# Mutations in a nanobody designed against ribosomal protein bS6

The target is small ribosomal subunit protein bS6 from Chloroflexota.

Target sequence: MRQYELILILQPDLDEETRSGVIERVNTMIIESGGEIIKTDIWGTRQLAYEIQDFREGFYIYMEVSLSPASSTDFSQNLRYIEPIIRYMLIKED

Starting nanobody, numbered sequentially rather than by an antibody scheme: EVQLLESGGGLVQPGGSLRLSCAASGFTFRILMEYWVRQAPGKGPEWVSTIFESDGDTYYADSVKGRFTISRDNSKNTLYLQMNSLRAEDTAVYYCAKEVLDPSHRLQDYRGQGTLVTVSS

All structures and binding outcomes here are computed predictions, and none has been measured in an assay.

## p.Phe52Tyr/p.His105Lys

The short version for p.Phe52Tyr/p.His105Lys: better predicted binding than the starting design, which has no reliable placement on the target.

In CDR2, binder Tyr52 lies against target Tyr50, Arg87 and Met89 and hydrogen bonds to that tyrosine. In CDR3, binder Lys105 forms a salt bridge with target Glu5, and both touches and hydrogen bonds to target Tyr62. The added hydroxyl and the flexible cation plausibly help fix an orientation, though their contributions cannot be separated. Both mutations are carried forward.

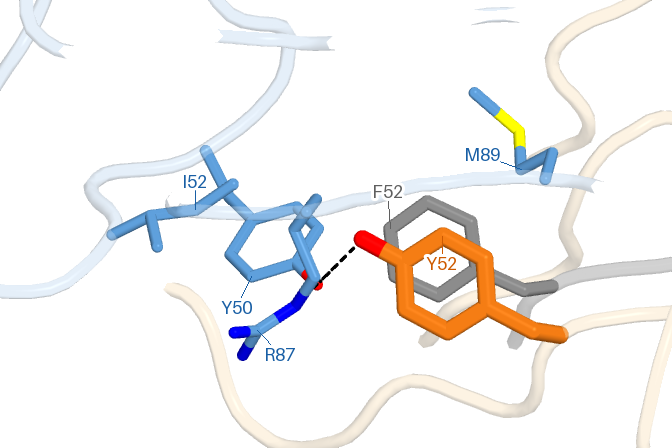
Close-up of p.Phe52Tyr, with the old side chain in gray, the new one in orange, and target Tyr50, Ile52, Arg87 and Met89 in blue. Dashes in these pictures mark polar contacts in a single prediction; the discussion ignores those that don't recur across predictions.

## p.Glu99Lys

The p.Glu99Lys variant is predicted to associate with the target far less readily than the best design so far.

Binder Glu99, in CDR3, only grazes target Ala49, yet with lysine there the nanobody has no dependable position. So slight a contact does not explain the loss. Reversing the charge may disturb the loop itself. Glu99 stays.

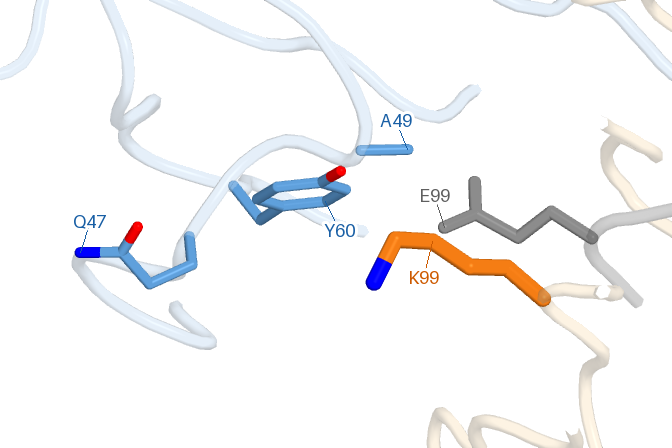
Close-up of p.Glu99Lys with target Gln47, Ala49 and Tyr60.

## p.Ser54Asp/p.Asp57Ser

With p.Ser54Asp/p.Asp57Ser, predicted binding worsens relative to the best design so far.

The pair moves a negative charge along CDR2. Binder Asp54 keeps the serine's contact with target Met89 and adds a salt bridge to target Arg87. Binder Ser57 gives up the aspartate's bridge to target Arg80 and only brushes Arg87.

Elsewhere, binder Asp55 switches from target Arg80 to Arg87, which loses its contact with binder Tyr59. Binder Lys105 gains a bridge to target Glu93 and loses its hydrogen bond to target Tyr62, while binder Leu107 meets target Arg46. The new contacts apparently do not repay the rearrangement, and the pair is dropped.

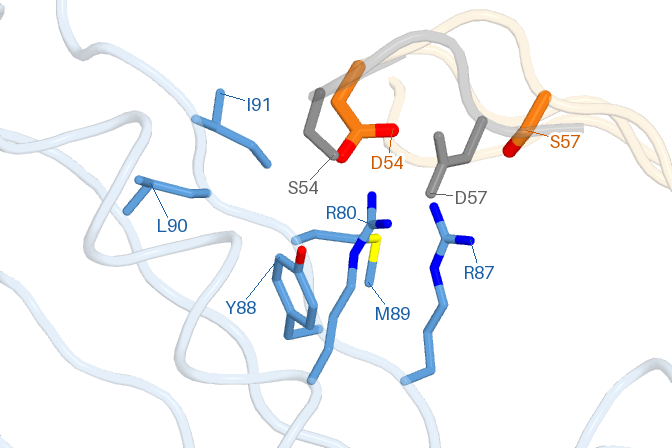
Close-up of p.Ser54Asp/p.Asp57Ser with target Arg80, Arg87 and Met89.

## p.Asp55Thr/p.Asp57Trp

Against the target, the p.Asp55Thr/p.Asp57Trp variant is computed to fare far worse than the best design so far.

Both CDR2 aspartates form salt bridges with target Arg80. Threonine and tryptophan carry no charge, and the variant finds no settled orientation. Removing these acids together is a plausible cause, although the bulk of the indole may also matter. Neither mutation is kept.

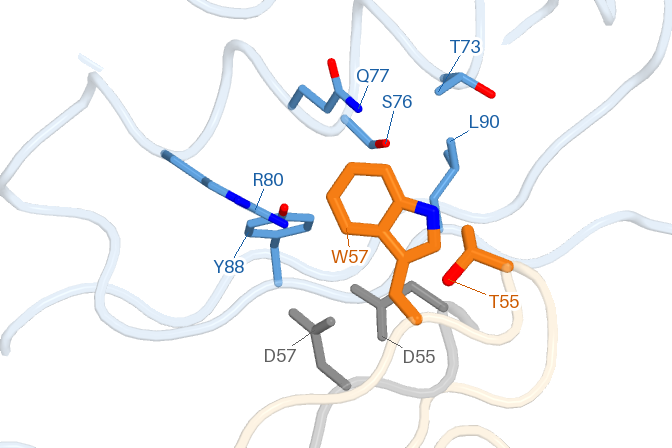
Close-up of p.Asp55Thr/p.Asp57Trp with target Ser76, Gln77, Arg80 and Tyr88.

## p.Arg30Asp/p.Tyr35Phe

In the prediction, the p.Arg30Asp/p.Tyr35Phe variant performs far worse than the best design so far.

In CDR1, binder Arg30 pairs with target Glu5 and rests on target Ile91, while binder Tyr35 touches target Ala49. After mutation the docking is uncertain. An aspartate would be expected to repel Glu5 and offer less aliphatic surface to Ile91, but the missing tyrosine hydroxyl could contribute too. Both are discarded.

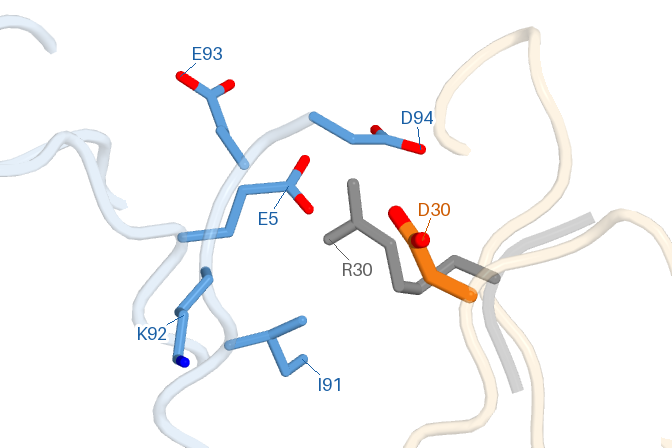
Close-up of p.Arg30Asp with target Glu5, Ile91, Glu93 and Asp94.

## p.Met33Glu/p.Ser54Asp

It seems that p.Met33Glu/p.Ser54Asp, placed in the best design so far, is highly unfavorable to predicted binding.

Binder Met33 in CDR1 lies against target Tyr50, and binder Ser54 against target Met89. The variant has no well-defined binding mode. Both mutations bring carboxylates to largely nonpolar side chains, where shedding water is probably costly. Asp54 has appeared in a docked variant, but with a different partner mutation, so Glu33 cannot be singled out. The pair is set aside.

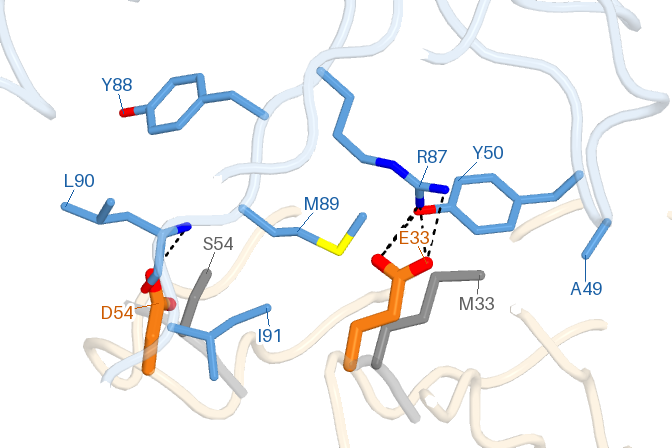
Close-up of p.Met33Glu/p.Ser54Asp with target Ala49, Tyr50, Arg87 and Met89.

## p.Tyr52Ile

The short version for p.Tyr52Ile: worse predicted binding than the best design so far.

Binder Tyr52 spans target Tyr50, Arg87 and Met89, and with isoleucine the complex is no longer clearly defined. Isoleucine is hydrophobic but has neither a flat ring nor a hydroxyl for the hydrogen bond to target Tyr50. This suggests that nonpolar bulk alone is insufficient here. Tyr52 remains.

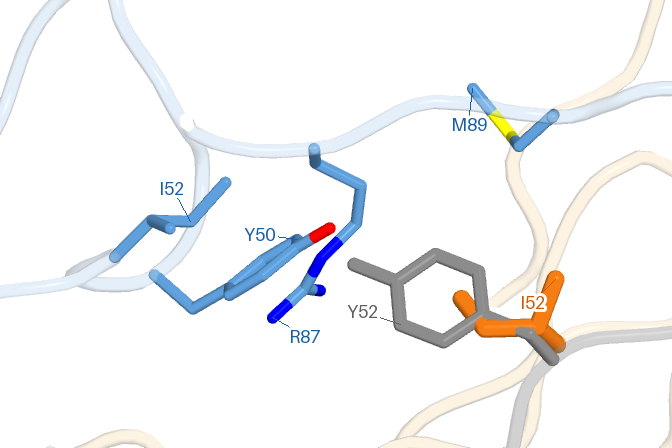
Close-up of p.Tyr52Ile with target Tyr50, Ile52, Arg87 and Met89.

## p.Asp57Tyr/p.Tyr59Gln

The target is expected to associate far less readily with the p.Asp57Tyr/p.Tyr59Gln variant than with the best design so far.

Before mutation, binder Asp57 pairs with target Arg80 and binder Tyr59 leans on target Arg87. Afterwards no convincing arrangement emerges. Aromatic rings suit arginine's flat, charged group, so glutamine may be a poor substitute, and a large residue at binder position 57 may crowd CDR2. Neither mutation goes forward.

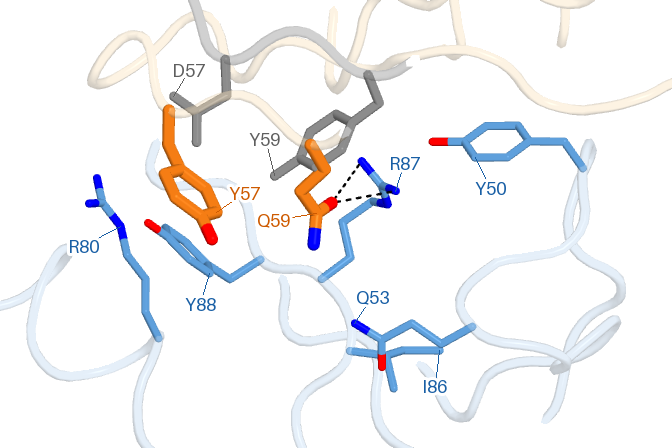
Close-up of p.Asp57Tyr/p.Tyr59Gln with target Tyr50, Arg80 and Arg87.

## p.Thr50Ile/p.Lys105Leu

For p.Thr50Ile/p.Lys105Leu, modelled binding worsens greatly relative to the best design so far.

Binder Thr50 in CDR2 touches target Tyr50, and binder Lys105 engages target Glu5 and Tyr62. The more hydrophobic variant cannot be placed reliably. Leucine can form neither the lysine's salt bridge nor its hydrogen bond, and isoleucine may crowd target Tyr50. Either could be responsible, and both are dropped.

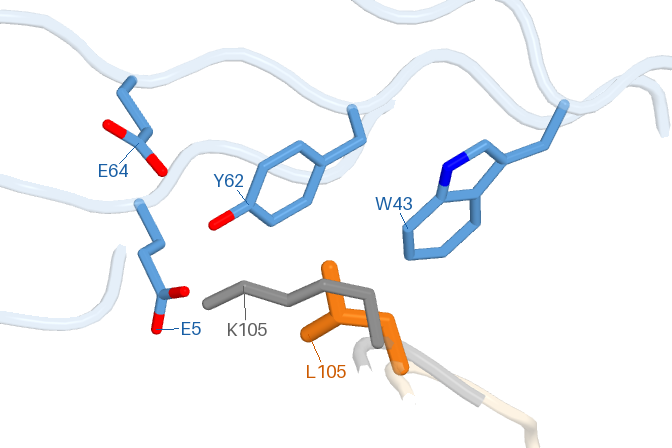
Close-up of p.Lys105Leu with target Glu5, Trp43, Tyr62 and Glu64.

## p.Asp55Leu

Against the target, the p.Asp55Leu variant is predicted to do worse than the best design so far.

Leucine cannot reproduce the salt bridge from binder Asp55 to target Arg80, and the nanobody's placement becomes doubtful. Because binder Asp57 is still present, the neighboring acid seems unable to compensate. The cost may come from the lost charge or the added hydrophobic bulk. Asp55 is retained.

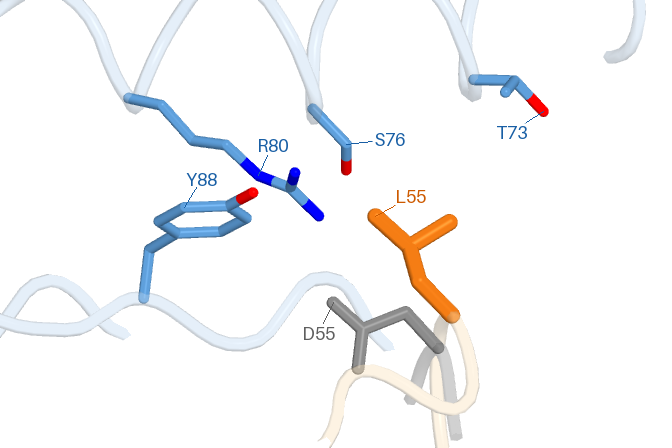
Close-up of p.Asp55Leu with target Thr73, Ser76, Arg80 and Tyr88.

## p.Thr50Ser/p.Asp109Leu

As modelled, the p.Thr50Ser/p.Asp109Leu variant performs far worse than the best design so far.

Binder Thr50 sits against target Tyr50, while binder Asp109 in CDR3 makes only glancing contact with target Ala49. The variant lacks a trustworthy docking. Serine removes a methyl group that may aid packing, and leucine removes a charge that may support the loop. The effects are not separable, and neither mutation is adopted.

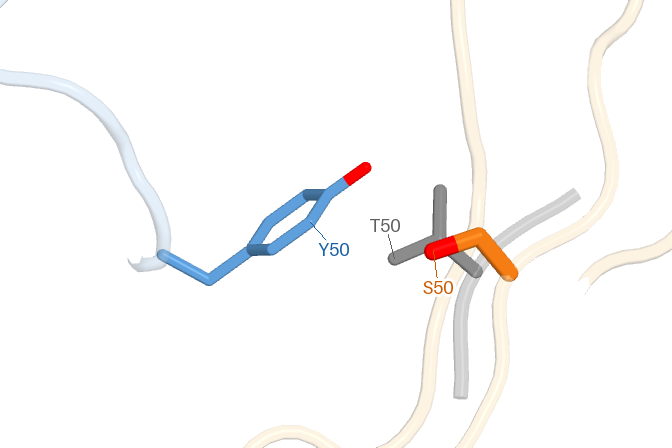
Close-up of p.Thr50Ser with target Tyr50.

## p.Arg30Lys

It seems that p.Arg30Lys, placed in the best design so far, is favorable to predicted binding.

Like the arginine, binder Lys30 forms a salt bridge with target Glu5 and lies along target Ile91. Both side chains offer a positive tip on an aliphatic stem. Elsewhere, binder Ser54 leaves target Met89, and binder Lys105 loses its hydrogen bond to target Tyr62, so the contacts do not explain the gain. Lys30 is carried forward.

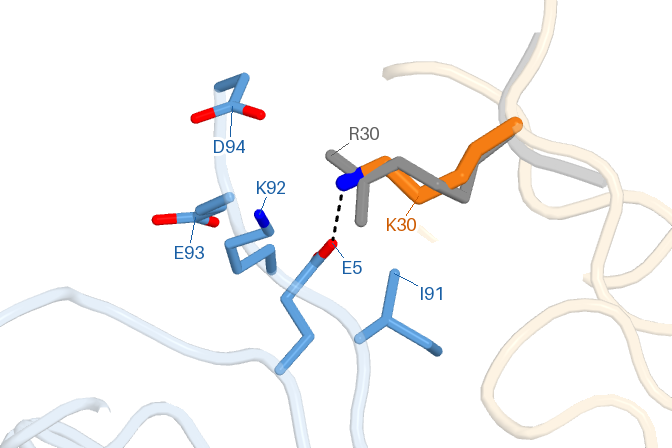
Close-up of p.Arg30Lys with target Glu5, Ile91 and Lys92.

## p.Thr50Leu/p.Leu101Arg

The short version for p.Thr50Leu/p.Leu101Arg: far worse predicted binding than the best design so far, which now includes Lys30.

Binder Thr50 contacts target Tyr50, and binder Leu101 in CDR3 contacts target Trp43. With both enlarged, no clear binding mode remains. Leucine may not fit the threonine's space, and arginine may be too long or too costly to bury beside the tryptophan. Both are left behind.

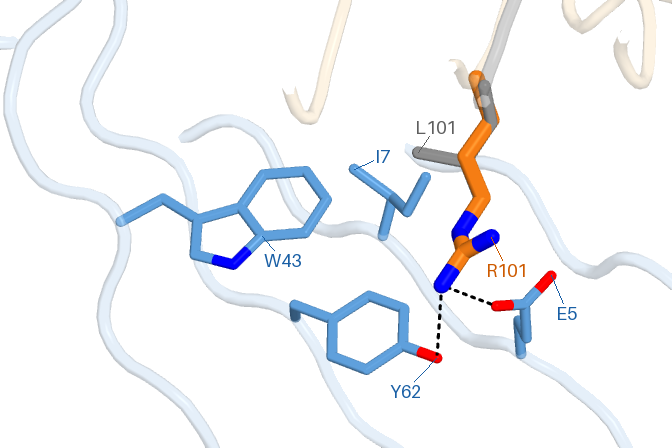
Close-up of p.Leu101Arg with target Glu5, Ile7, Trp43 and Tyr62.

## p.Asp57Ser/p.Leu101His

The p.Asp57Ser/p.Leu101His variant is predicted to associate with the target more readily than the best design so far.

Binder His101 keeps the leucine's contact with target Trp43 and also reaches target Tyr62, plausibly because a compact ring suits these aromatics. Binder Ser57 loses the bridge to target Arg80 and has no persistent partner. Binder Arg106 gains a salt bridge to target Asp41 and contact with Trp43, while binder Ser54 returns to target Met89. Binder Lys105 lets go of target Glu5 and Tyr62.

The reorganized CDR3 may outweigh the losses, but neither mutation is tested alone. Both are carried forward.

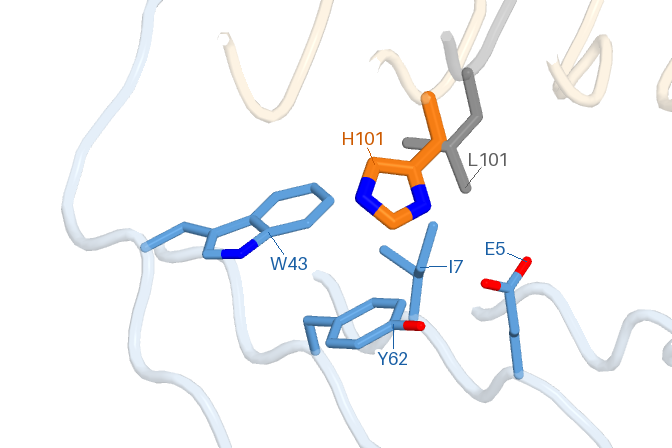
Close-up of p.Leu101His with target Glu5, Ile7, Trp43 and Tyr62.

## p.Leu32His/p.Tyr35Arg

With p.Leu32His/p.Tyr35Arg, computed binding falls far below that of the best design so far.

In CDR1, binder Leu32 meets target Ile7 and binder Tyr35 meets target Ala49. The variant has no secure position. Neither target side chain can offer a hydrogen bond or countercharge, so polar or charged replacements are probably poorly matched. The pair is not kept.

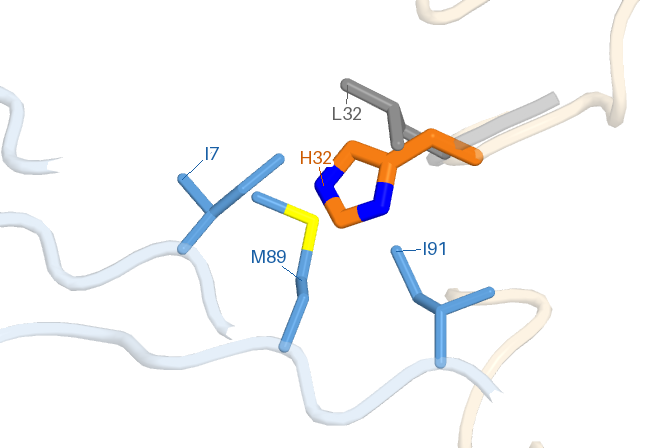
Close-up of p.Leu32His, with the variant laid onto the earlier design's pose, beside target Ile7, Met89 and Ile91.

## p.Leu32Arg

Against the target, the p.Leu32Arg variant is predicted to perform far worse than the best design so far.

Changing binder Leu32 alone is enough to leave the docking unresolved. Leucine makes a hydrophobic contact with Ile7 on a target strand, and arginine would presumably force a long, charged group into that nonpolar spot. Leu32 stays.

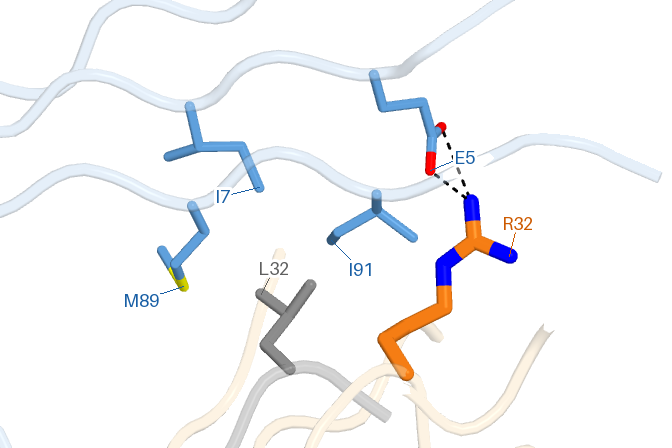
Close-up of p.Leu32Arg with target Glu5, Ile7, Met89 and Ile91.

## The resulting design

The best design overall is p.Arg30Lys/p.Phe52Tyr/p.Asp57Ser/p.Leu101His/p.His105Lys. Its predicted binding is far better than the starting design's, and its interface is modelled with confidence.

Final sequence: EVQLLESGGGLVQPGGSLRLSCAASGFTFKILMEYWVRQAPGKGPEWVSTIYESDGSTYYADSVKGRFTISRDNSKNTLYLQMNSLRAEDTAVYYCAKEVHDPSKRLQDYRGQGTLVTVSS

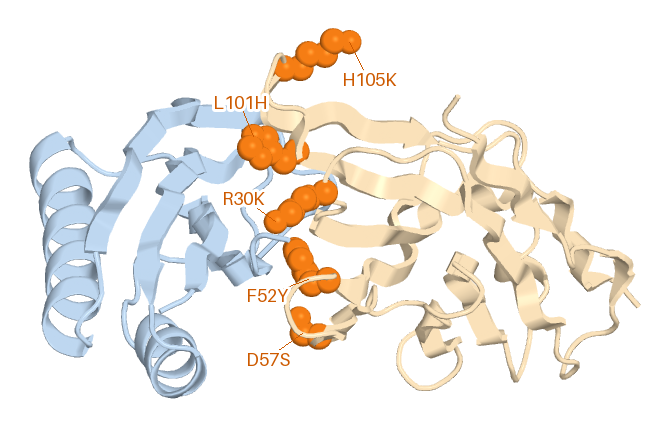
The whole final complex, with the target in pale blue, the binder in pale orange and the side chains that differ from the start as orange spheres.

## What the predictions favor against bS6

Around the target's loop residue Tyr50, the predictions favor uncharged packing from binder Met33, framework Trp47, Thr50 and Tyr52, with binder Tyr35 on neighboring target Ala49. Binder position 52 appears to want a ring that can hydrogen bond. It also covers target Arg87 and Met89, alongside binder Tyr59 and the small Ser54, respectively.

On the target's strands, they favor hydrophobic binder Leu32 against target Ile7, and binder Lys30 along target Ile91. In the final complex this lysine hydrogen bonds to the backbone of target Lys92, and its earlier salt bridge is not seen. In CDR3, a compact ring, a long cation and an aliphatic side chain gather around target Trp43. Binder His101 also touches target Tyr62, binder Arg106 pairs with target Asp41, and binder Leu107 reaches target Arg46 and Tyr60.

Single binder mutations argue against Arg32, Ile52, Leu55 and Lys99, even though Asp55 and Glu99 are not among the final contacts. Paired mutations suggest, less firmly, avoiding acids at binder positions 30, 33 and 54, large aromatics at 57, and replacements for Tyr35, Thr50 or Tyr59. Overall, the predictions seem to favor preserving the aromatic and hydrophobic contacts, while some of the surrounding salt bridges can be exchanged.